# Editing a minibinder against a DUF3303 protein

A phenylalanine sits on a loop of our target, a DUF3303 domain-containing protein from an Actinomycetota bacterium. Two helices of an 87-residue minibinder gather around its ring.

The target: MLYMVVATHGPDTCAVFVEDIKQKVLAVGPRMEEIAKAHGVTMKGSWVGMVAHTTFMLMDAPSGHAVQDFVSEVELHSWNTVVMYPVETFHEAMQKIK

The starting binder: SDDDSDDEKRESARTMMDMLSQDFPYLVRKRIYGGKFSRKNQKTAAKNIREAADDVRKYLPDDPTYVAMADALIALVEKVEAFYAEN

A model of the two together, with the target as the first chain:
């Protein structure tokens, strides 16, 4: 199932300004795909709005709990507000409407 | 090198400068002069601002708006560094 995961922070917790956050990102970033795979999570795409301090991650996962466990292991929630949306394509959604 | 990404590098330089110009002055006013921004964080910010200014000069040398933004941020970084040297 597809989940859109949205992680938002501000200047006070941005890796560009805050060394401890930078170190956290550098420690996890190269291993992100490996860690996701261990939780049954496939990254379908990721996008960053730098000015908005917001990252959008499209994940295919067996459950919302798998997404949550991945988010927790990579510690995204420690410096972002993280919101998870179960999603489907617009085409799939429209086929449910008579 | 990745020459087909020159437009991406120009856009990245603009985006990074836009973000830094939005946020570093805020951090100076609200955190740095209030003593709520560590020397370690100040060094990280200064390094990243200098790298972003270098990217503007490399990829946007003929854009007077972004050159002026880069110059203003470098000037602010230098004032902040002087503040930390005195305290």
């Amino acid at each position: 199932m597809l989940y859109m995961v949205v992680a938002t922070h501000g200047p006070d917790t941005c890796a560009v300004f805050v060394e401890d956050i930078k170190q956290k990102v550098l420690a996890v970033g190269p291993r992100m795909e490996e860690i996701a795979k261990a939780h049954g999570v496939t990254m379908k795409g990721s996008w960053v709005g730098m000015v908005a301090h917001t990252t959008f991650m499209l994940m295919d996962a067996p459950s919302g709990h798998a997404v949550q466990d991945f988010v927790s292991e990579v510690e995204l929630h420690s410096w972002n507000t993280v919101v998870m949306y179960p999603v489907e394509t617009f085409h799939e959604a429209m086929q449910k409407i008579k | 090198s990745d020459d087909d990404s020159d437009d991406e590098k120009r856009e990245s330089a603009r985006t990074m400068m836009d973000m830094l110009s939005q946020d570093f002055p805020y951090l100076v006013r609200k955190r740095i002069y209030g003593g709520k921004f560590s020397r370690k964080n100040q060094k990280t910010a200064a390094k990243n601002i200098r790298e972003a200014a270098d990217d503007v000069r490399k990829y946007l040398p003929d854009d007077p708006t972004y050159v002026a933004m880069a110059d203003a941020l470098i000037a602010l970084v230098e004032k902040v560094e002087a503040f930390y040297a005195e305290n």

That ring is the target's Phe17. All structures and binding effects here are computed, with none measured. Each step edits the best binder so far, called the parent, and residues belong to the binder unless identified as the target's.

## Met19 to Phe, Tyr26 to Arg, Asn48 to Glu

Met19 nestles among the target's Val16, Phe17, Met50, Val51 and His53. Tyr26 touches target Pro11, and Asn48 hydrogen-bonds to target Val16's backbone. Does the edited binder hold on differently?

Yes, its predicted hold is far weaker, with no reliable placement on the target. A rigid ring may not fit where flexible methionine does, though any of these edits could be responsible.

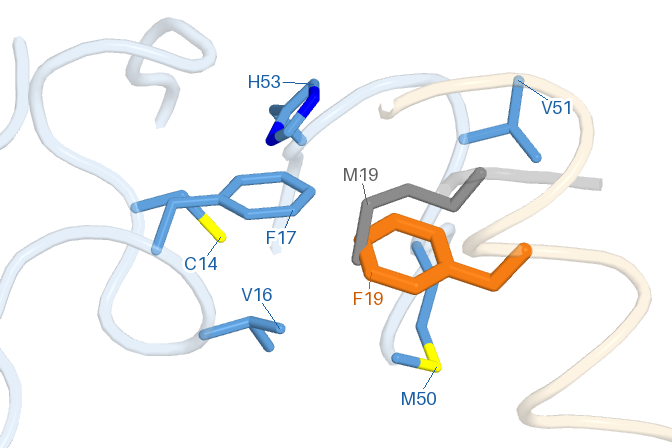
Met19 to Phe near target Phe17, Met50 and His53, with the old side chain gray, the new orange and target residues blue. Throughout, dashed lines are the polar contacts of just the one model drawn; some don't hold up in repeat predictions, and the text doesn't count them.

## Gln22 to Gly, Asp23 to Glu, Arg31 to Val

Gln22 hydrogen-bonds to target Val51's backbone, Asp23 hydrogen-bonds to target His53, and Arg31 forms a salt bridge with target Asp12. Which way does binding move?

Sharply downward in the prediction, leaving the complex uncertain. Glycine and valine cannot make those side-chain bonds, and glutamate may overreach.

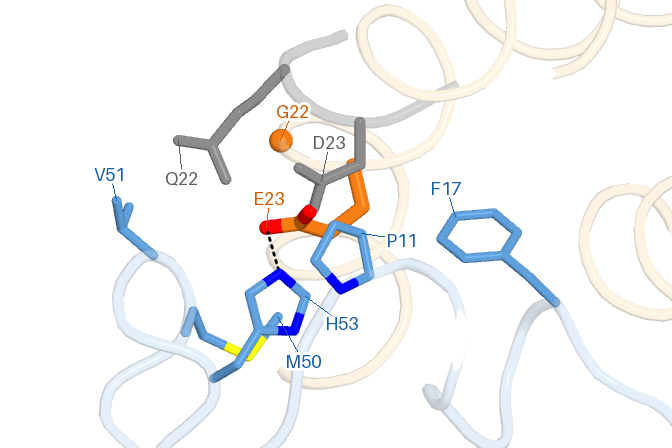
Asp23 to Glu and Gln22 to Gly near target Val51 and His53.

## Asp4 to Met, Ser38 to Pro

Both sit in loops, without lasting target contact. Do the edits improve or spoil binding?

They improve predicted binding, and this becomes the parent. Neither new residue engages the target, and Thr44 stops leaning on target Glu19, so contacts don't explain the gain. Proline might stiffen the loop leading into helix 2.

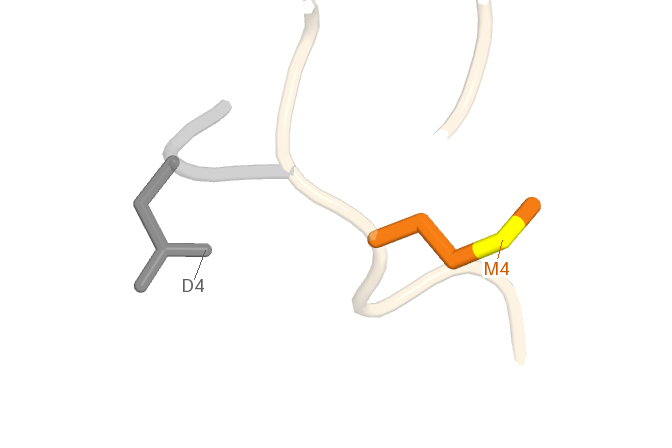
Asp4 to Met, with the old binder overlaid on the new pose and no target residue nearby.

## Asp23 to Met, Lys40 to Glu, Asn41 to Met

Asp23 lies against the target's Pro11, Phe17 and His53. Lys40 pairs with target Asp20, while Asn41 touches target Val18 and hydrogen-bonds to target Glu19's backbone. What happens to affinity?

Predicted affinity plunges, and no dependable arrangement emerges. The methionines give up hydrogen bonds, and Glu40 probably brings negative charge to an already acidic patch.

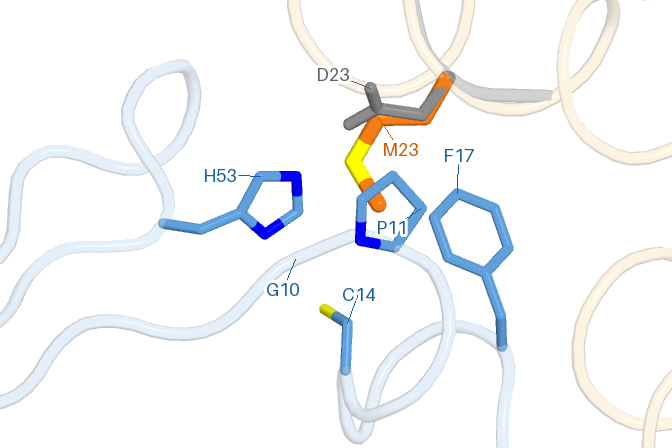
Asp23 to Met, overlaid on the parent's pose near target Pro11, Phe17 and His53.

## Asp18 to Glu, Asn41 to Lys

Asp18 only grazes target Val51; Asn41 bonds to target Glu19's backbone. Tighter, looser or the same?

Much looser, as modelled, with the binder's position unresolved. Lysine might seem suited to nearby acids, but it may be too long to replace that backbone bond. Glu18 could also contribute.

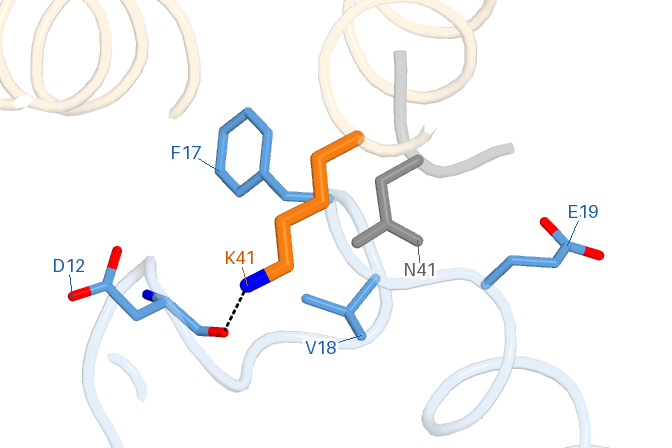
Asn41 to Lys near target Val18 and Glu19.

## Asp23 to Met, Phe24 to Met, Asn48 to Phe

Asp23 bonds to target His53, Phe24 rests against target Phe17, and Asn48 bonds to target Val16's backbone. Does the grip change?

Yes, the predicted grip largely fails, with no trustworthy complex. Hydrophobic side chains alone apparently cannot replace this mix of hydrogen bonds and aromatic contact.

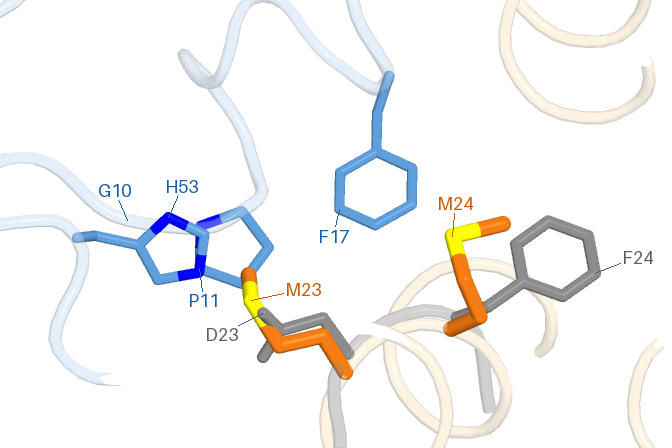
Asp23 to Met and Phe24 to Met, overlaid on the parent's pose near target Phe17 and His53.

## Leu20 to Arg, Phe24 to Tyr, Tyr26 to Phe

Leu20 and Phe24 both meet target Phe17. In this parent, Tyr26 touches target Pro11 and hydrogen-bonds to target Asp12. Does binding go up or down?

Far down, by prediction, and the binder finds no convincing seat. A charge and a hydroxyl may be costly to bury beside the target's ring, while Phe26 lacks tyrosine's hydrogen-bonding group.

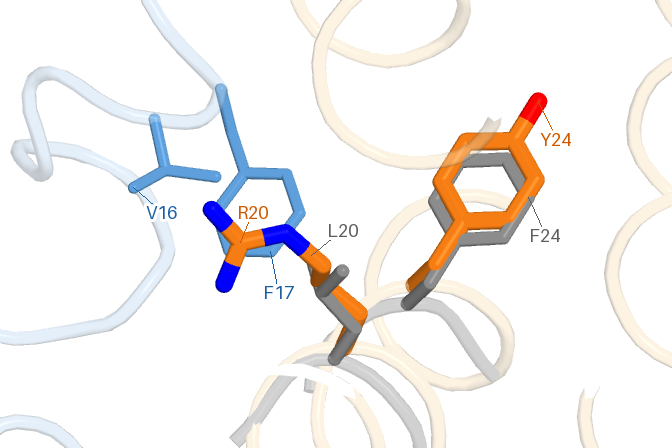
Leu20 to Arg and Phe24 to Tyr near target Val16 and Phe17.

## Leu20 to Arg, Arg31 to Tyr, Asn41 to Asp

Leu20 touches target Phe17, Arg31 pairs with target Asp12, and Asn41 bonds to target Glu19's backbone. Is this a help or a hindrance?

A severe hindrance to predicted binding, and the geometry is uncertain. Arg20 is again suspect, but the salt bridge is also removed, and Asp41 may be repelled by target Glu19.

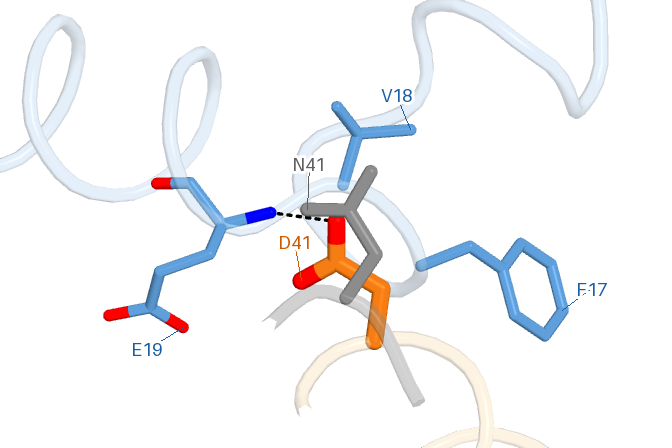
Asn41 to Asp near target Val18 and Glu19.

## Asn41 to Tyr, Lys47 to Met

Asn41 contacts the target's Val18 and Glu19, while Lys47 sits near a like charge, target Lys22. What do these edits do to affinity?

They lower predicted affinity. Tyr41 keeps the Val18 contact but hydrogen-bonds to target Asp20 instead, and Met47 just brushes target Lys22. Lys30 takes over the Asp12 salt bridge from Arg31, and Lys40 loses contact with Glu19. Losing the backbone bond may outweigh any relief from repulsion.

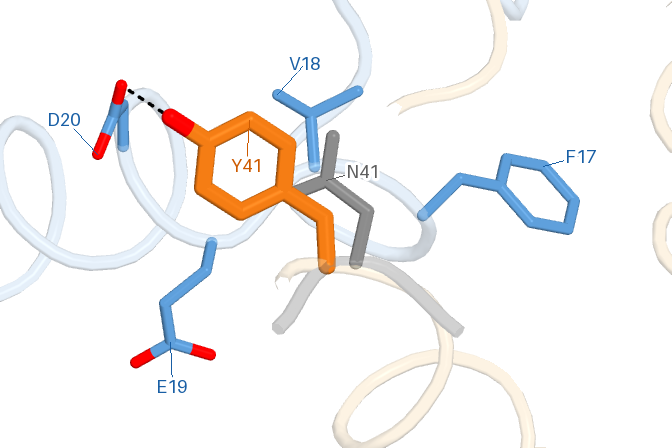
Asn41 to Tyr near target Val18, Glu19 and Asp20.

## Phe24 to Leu, Leu27 to Met

Both old residues touch target Phe17, and Leu27 also meets target Pro11. What's the verdict?

Far looser in the prediction. Met27 keeps both contacts, but Leu24 hardly reaches the target's ring, and Asp23 sits less snugly against target His53. The lost aromatic contact is the likelier cause, though the edits aren't tested separately.

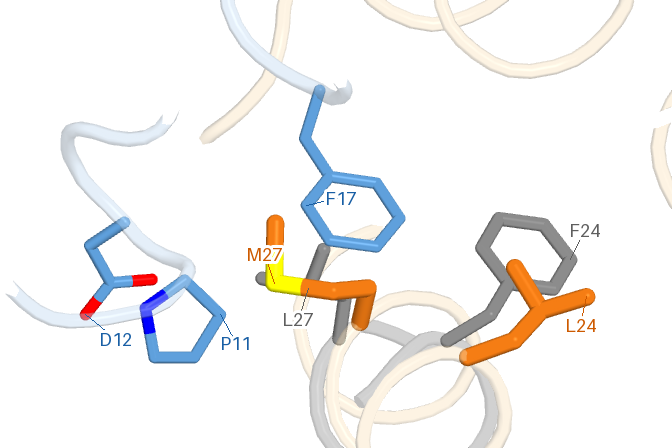
Leu27 to Met and Phe24 to Leu near target Pro11 and Phe17.

## Met19 to Ser, Gln22 to Phe

Met19 spans the patch between the target's Phe17 and Met50; Gln22 bonds to target Val51's backbone. Does the binder hold on any differently?

Yes, it is expected to lose much of its hold, and its placement is unclear. Serine probably leaves a gap, and phenylalanine cannot supply the hydrogen bond.

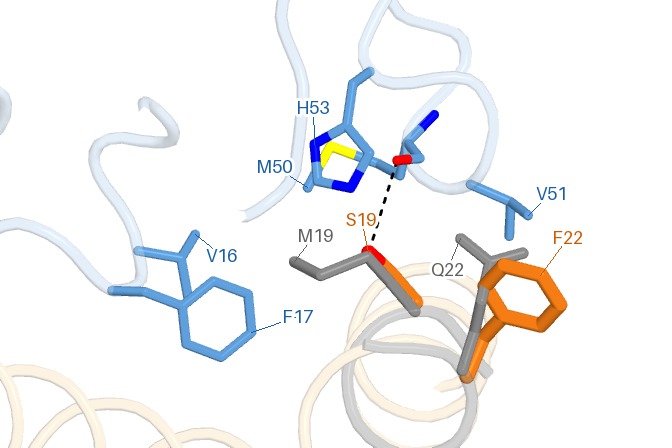
Met19 to Ser and Gln22 to Phe near target Phe17, Met50 and Val51.

## Asp23 to Asn, Tyr26 to Ile, Leu27 to Asp

All three touch target Pro11, with Asp23 also bonding to target His53 and Leu27 meeting target Phe17. Where does binding head?

Steeply downward, as computed, without a credible complex. Asp27 would put charge against hydrophobic rings, so the milder Asn23 cannot be judged alone.

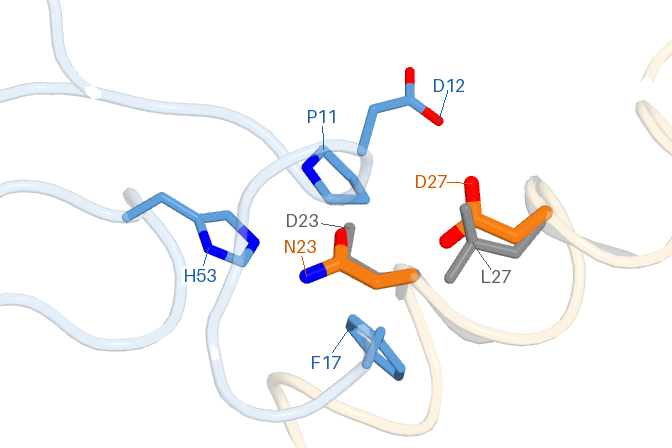
Asp23 to Asn and Leu27 to Asp, overlaid on the parent's pose near target Pro11, Phe17 and His53.

## Asp23 to Ile, Asn48 to Glu

These residues hydrogen-bond to target His53 and target Val16's backbone, respectively. Does binding benefit or suffer?

Predicted binding suffers badly, and the binder has no well-defined position. Isoleucine cannot hydrogen-bond through its side chain, and charged glutamate cannot donate as asparagine does, so both links may be gone.

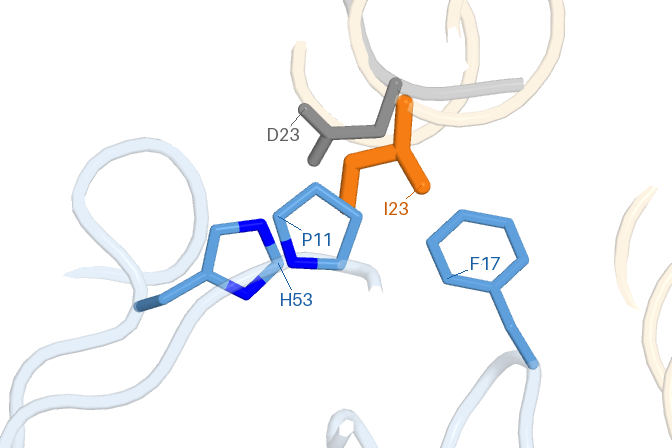
Asp23 to Ile, overlaid on the parent's pose near target Pro11, Phe17 and His53.

## Asp18 to Ser, Asp23 to Val, Phe24 to Leu

Asp18 skims target Val51, Asp23 bonds to target His53, and Phe24 meets target Phe17. How does affinity respond?

Computed affinity falls a long way, with no reliable docking. Every replacement of Asp23 or Phe24 so far has accompanied a large loss, making these the likelier causes.

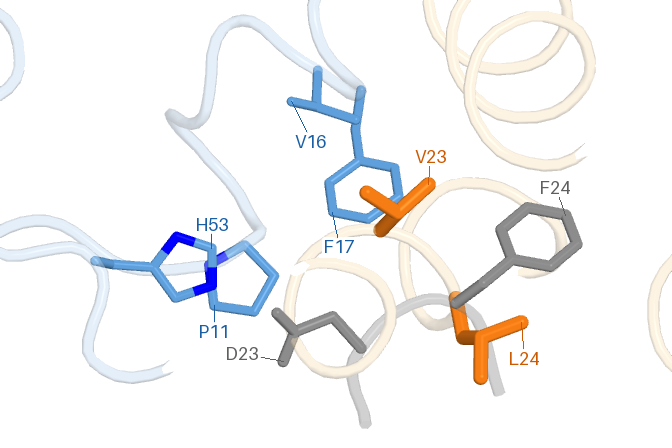
Asp23 to Val and Phe24 to Leu, overlaid on the parent's pose near target Phe17 and His53.

## Leu20 to Ile, Gln22 to Arg, Arg31 to Lys

Leu20 touches target Phe17, Gln22 bonds to target Val51's backbone, and Arg31 pairs with target Asp12. Tighter, looser or unchanged?

Tighter, by prediction, and this becomes the parent. Ile20 reaches target Val16 as well as Phe17, while Arg22 keeps the backbone bond and also lies against Val51. Thr44 again leans on target Glu19. Lys31 gives up the salt bridge, and Asp23 and Asn48 lose some packing, so the added contacts may more than compensate.

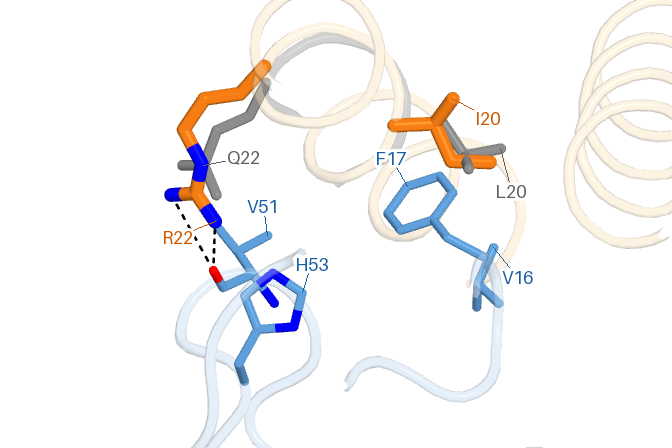
Leu20 to Ile and Gln22 to Arg near target Val16, Phe17 and Val51.

## Ile20 to Met, Ile32 to Val, Lys79 to Glu

Ile20 touches the target's Val16 and Phe17; the others have no lasting target contact. Does the hold change?

Yes, the predicted hold improves, giving a new parent. Met20 keeps only the Phe17 contact, and Val32 and Glu79 stay off the interface. Contacts don't explain the gain, though methionine's flexibility might suit the ring.

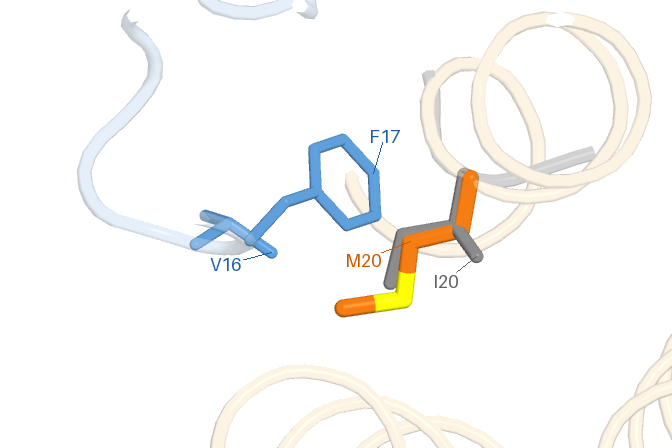
Ile20 to Met near target Val16 and Phe17.

## Ser5 to Asp, Thr65 to Ile

Ser5, in a loop, and Thr65, in helix 3, both lie away from the interface. Which direction does binding take?

Downward in the prediction, so the parent stays. Neither replacement engages the target, and contacts offer no explanation.

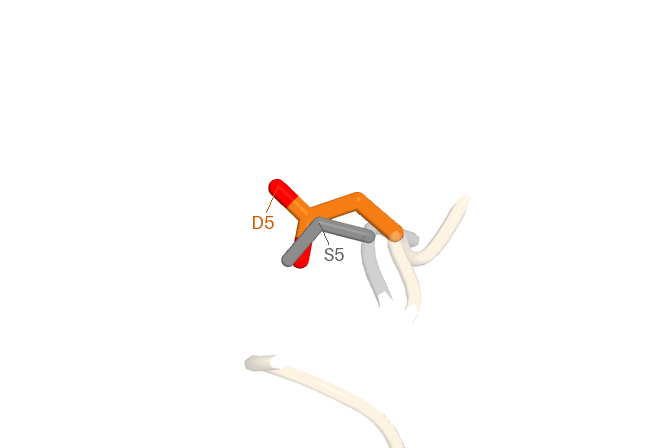
Ser5 to Asp, with no target residue nearby.

## What the target wants

The best design carries Met4, Met20, Arg22, Lys31, Val32, Pro38 and Glu79. Its interface is confidently modelled, and its predicted binding is far better than the starting binder's.

The final binder: SDDMSDDEKRESARTMMDMMSRDFPYLVRKKVYGGKFPRKNQKTAAKNIREAADDVRKYLPDDPTYVAMADALIALVEEVEAFYAEN

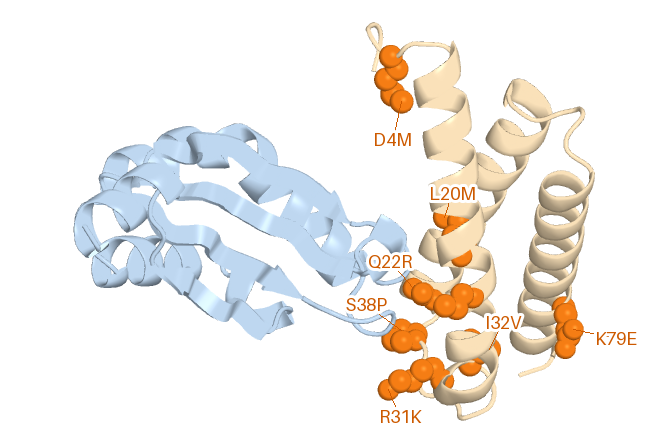
The final complex, with target pale blue, binder pale orange and side chains changed from the start as orange spheres.

Because edits always came in groups, individual preferences remain inferences. The predictions favor a hydrophobic cradle around target Phe17: methionine at binder position 19, a nonpolar chain at 20, phenylalanine at 24, leucine at 27 and alanine at 45. Thr15 and Met16 cover target Met50, and Tyr26 covers target Pro11.

Around that cradle, they favor well-placed hydrogen bonds: Asp23 to target His53, and Arg22, Asn41 and Asn48 to the backbone of the target's Val51, Glu19 and Val16, respectively. Lys40 and Thr44 complement the target's acidic Asp20 and Glu19, while the salt bridge from position 31 appears dispensable.

The predictions discourage charge at 20 or 27, shrinking Met19 or Phe24, and replacing Asp23, Asn41 or Asn48, even with similar side chains.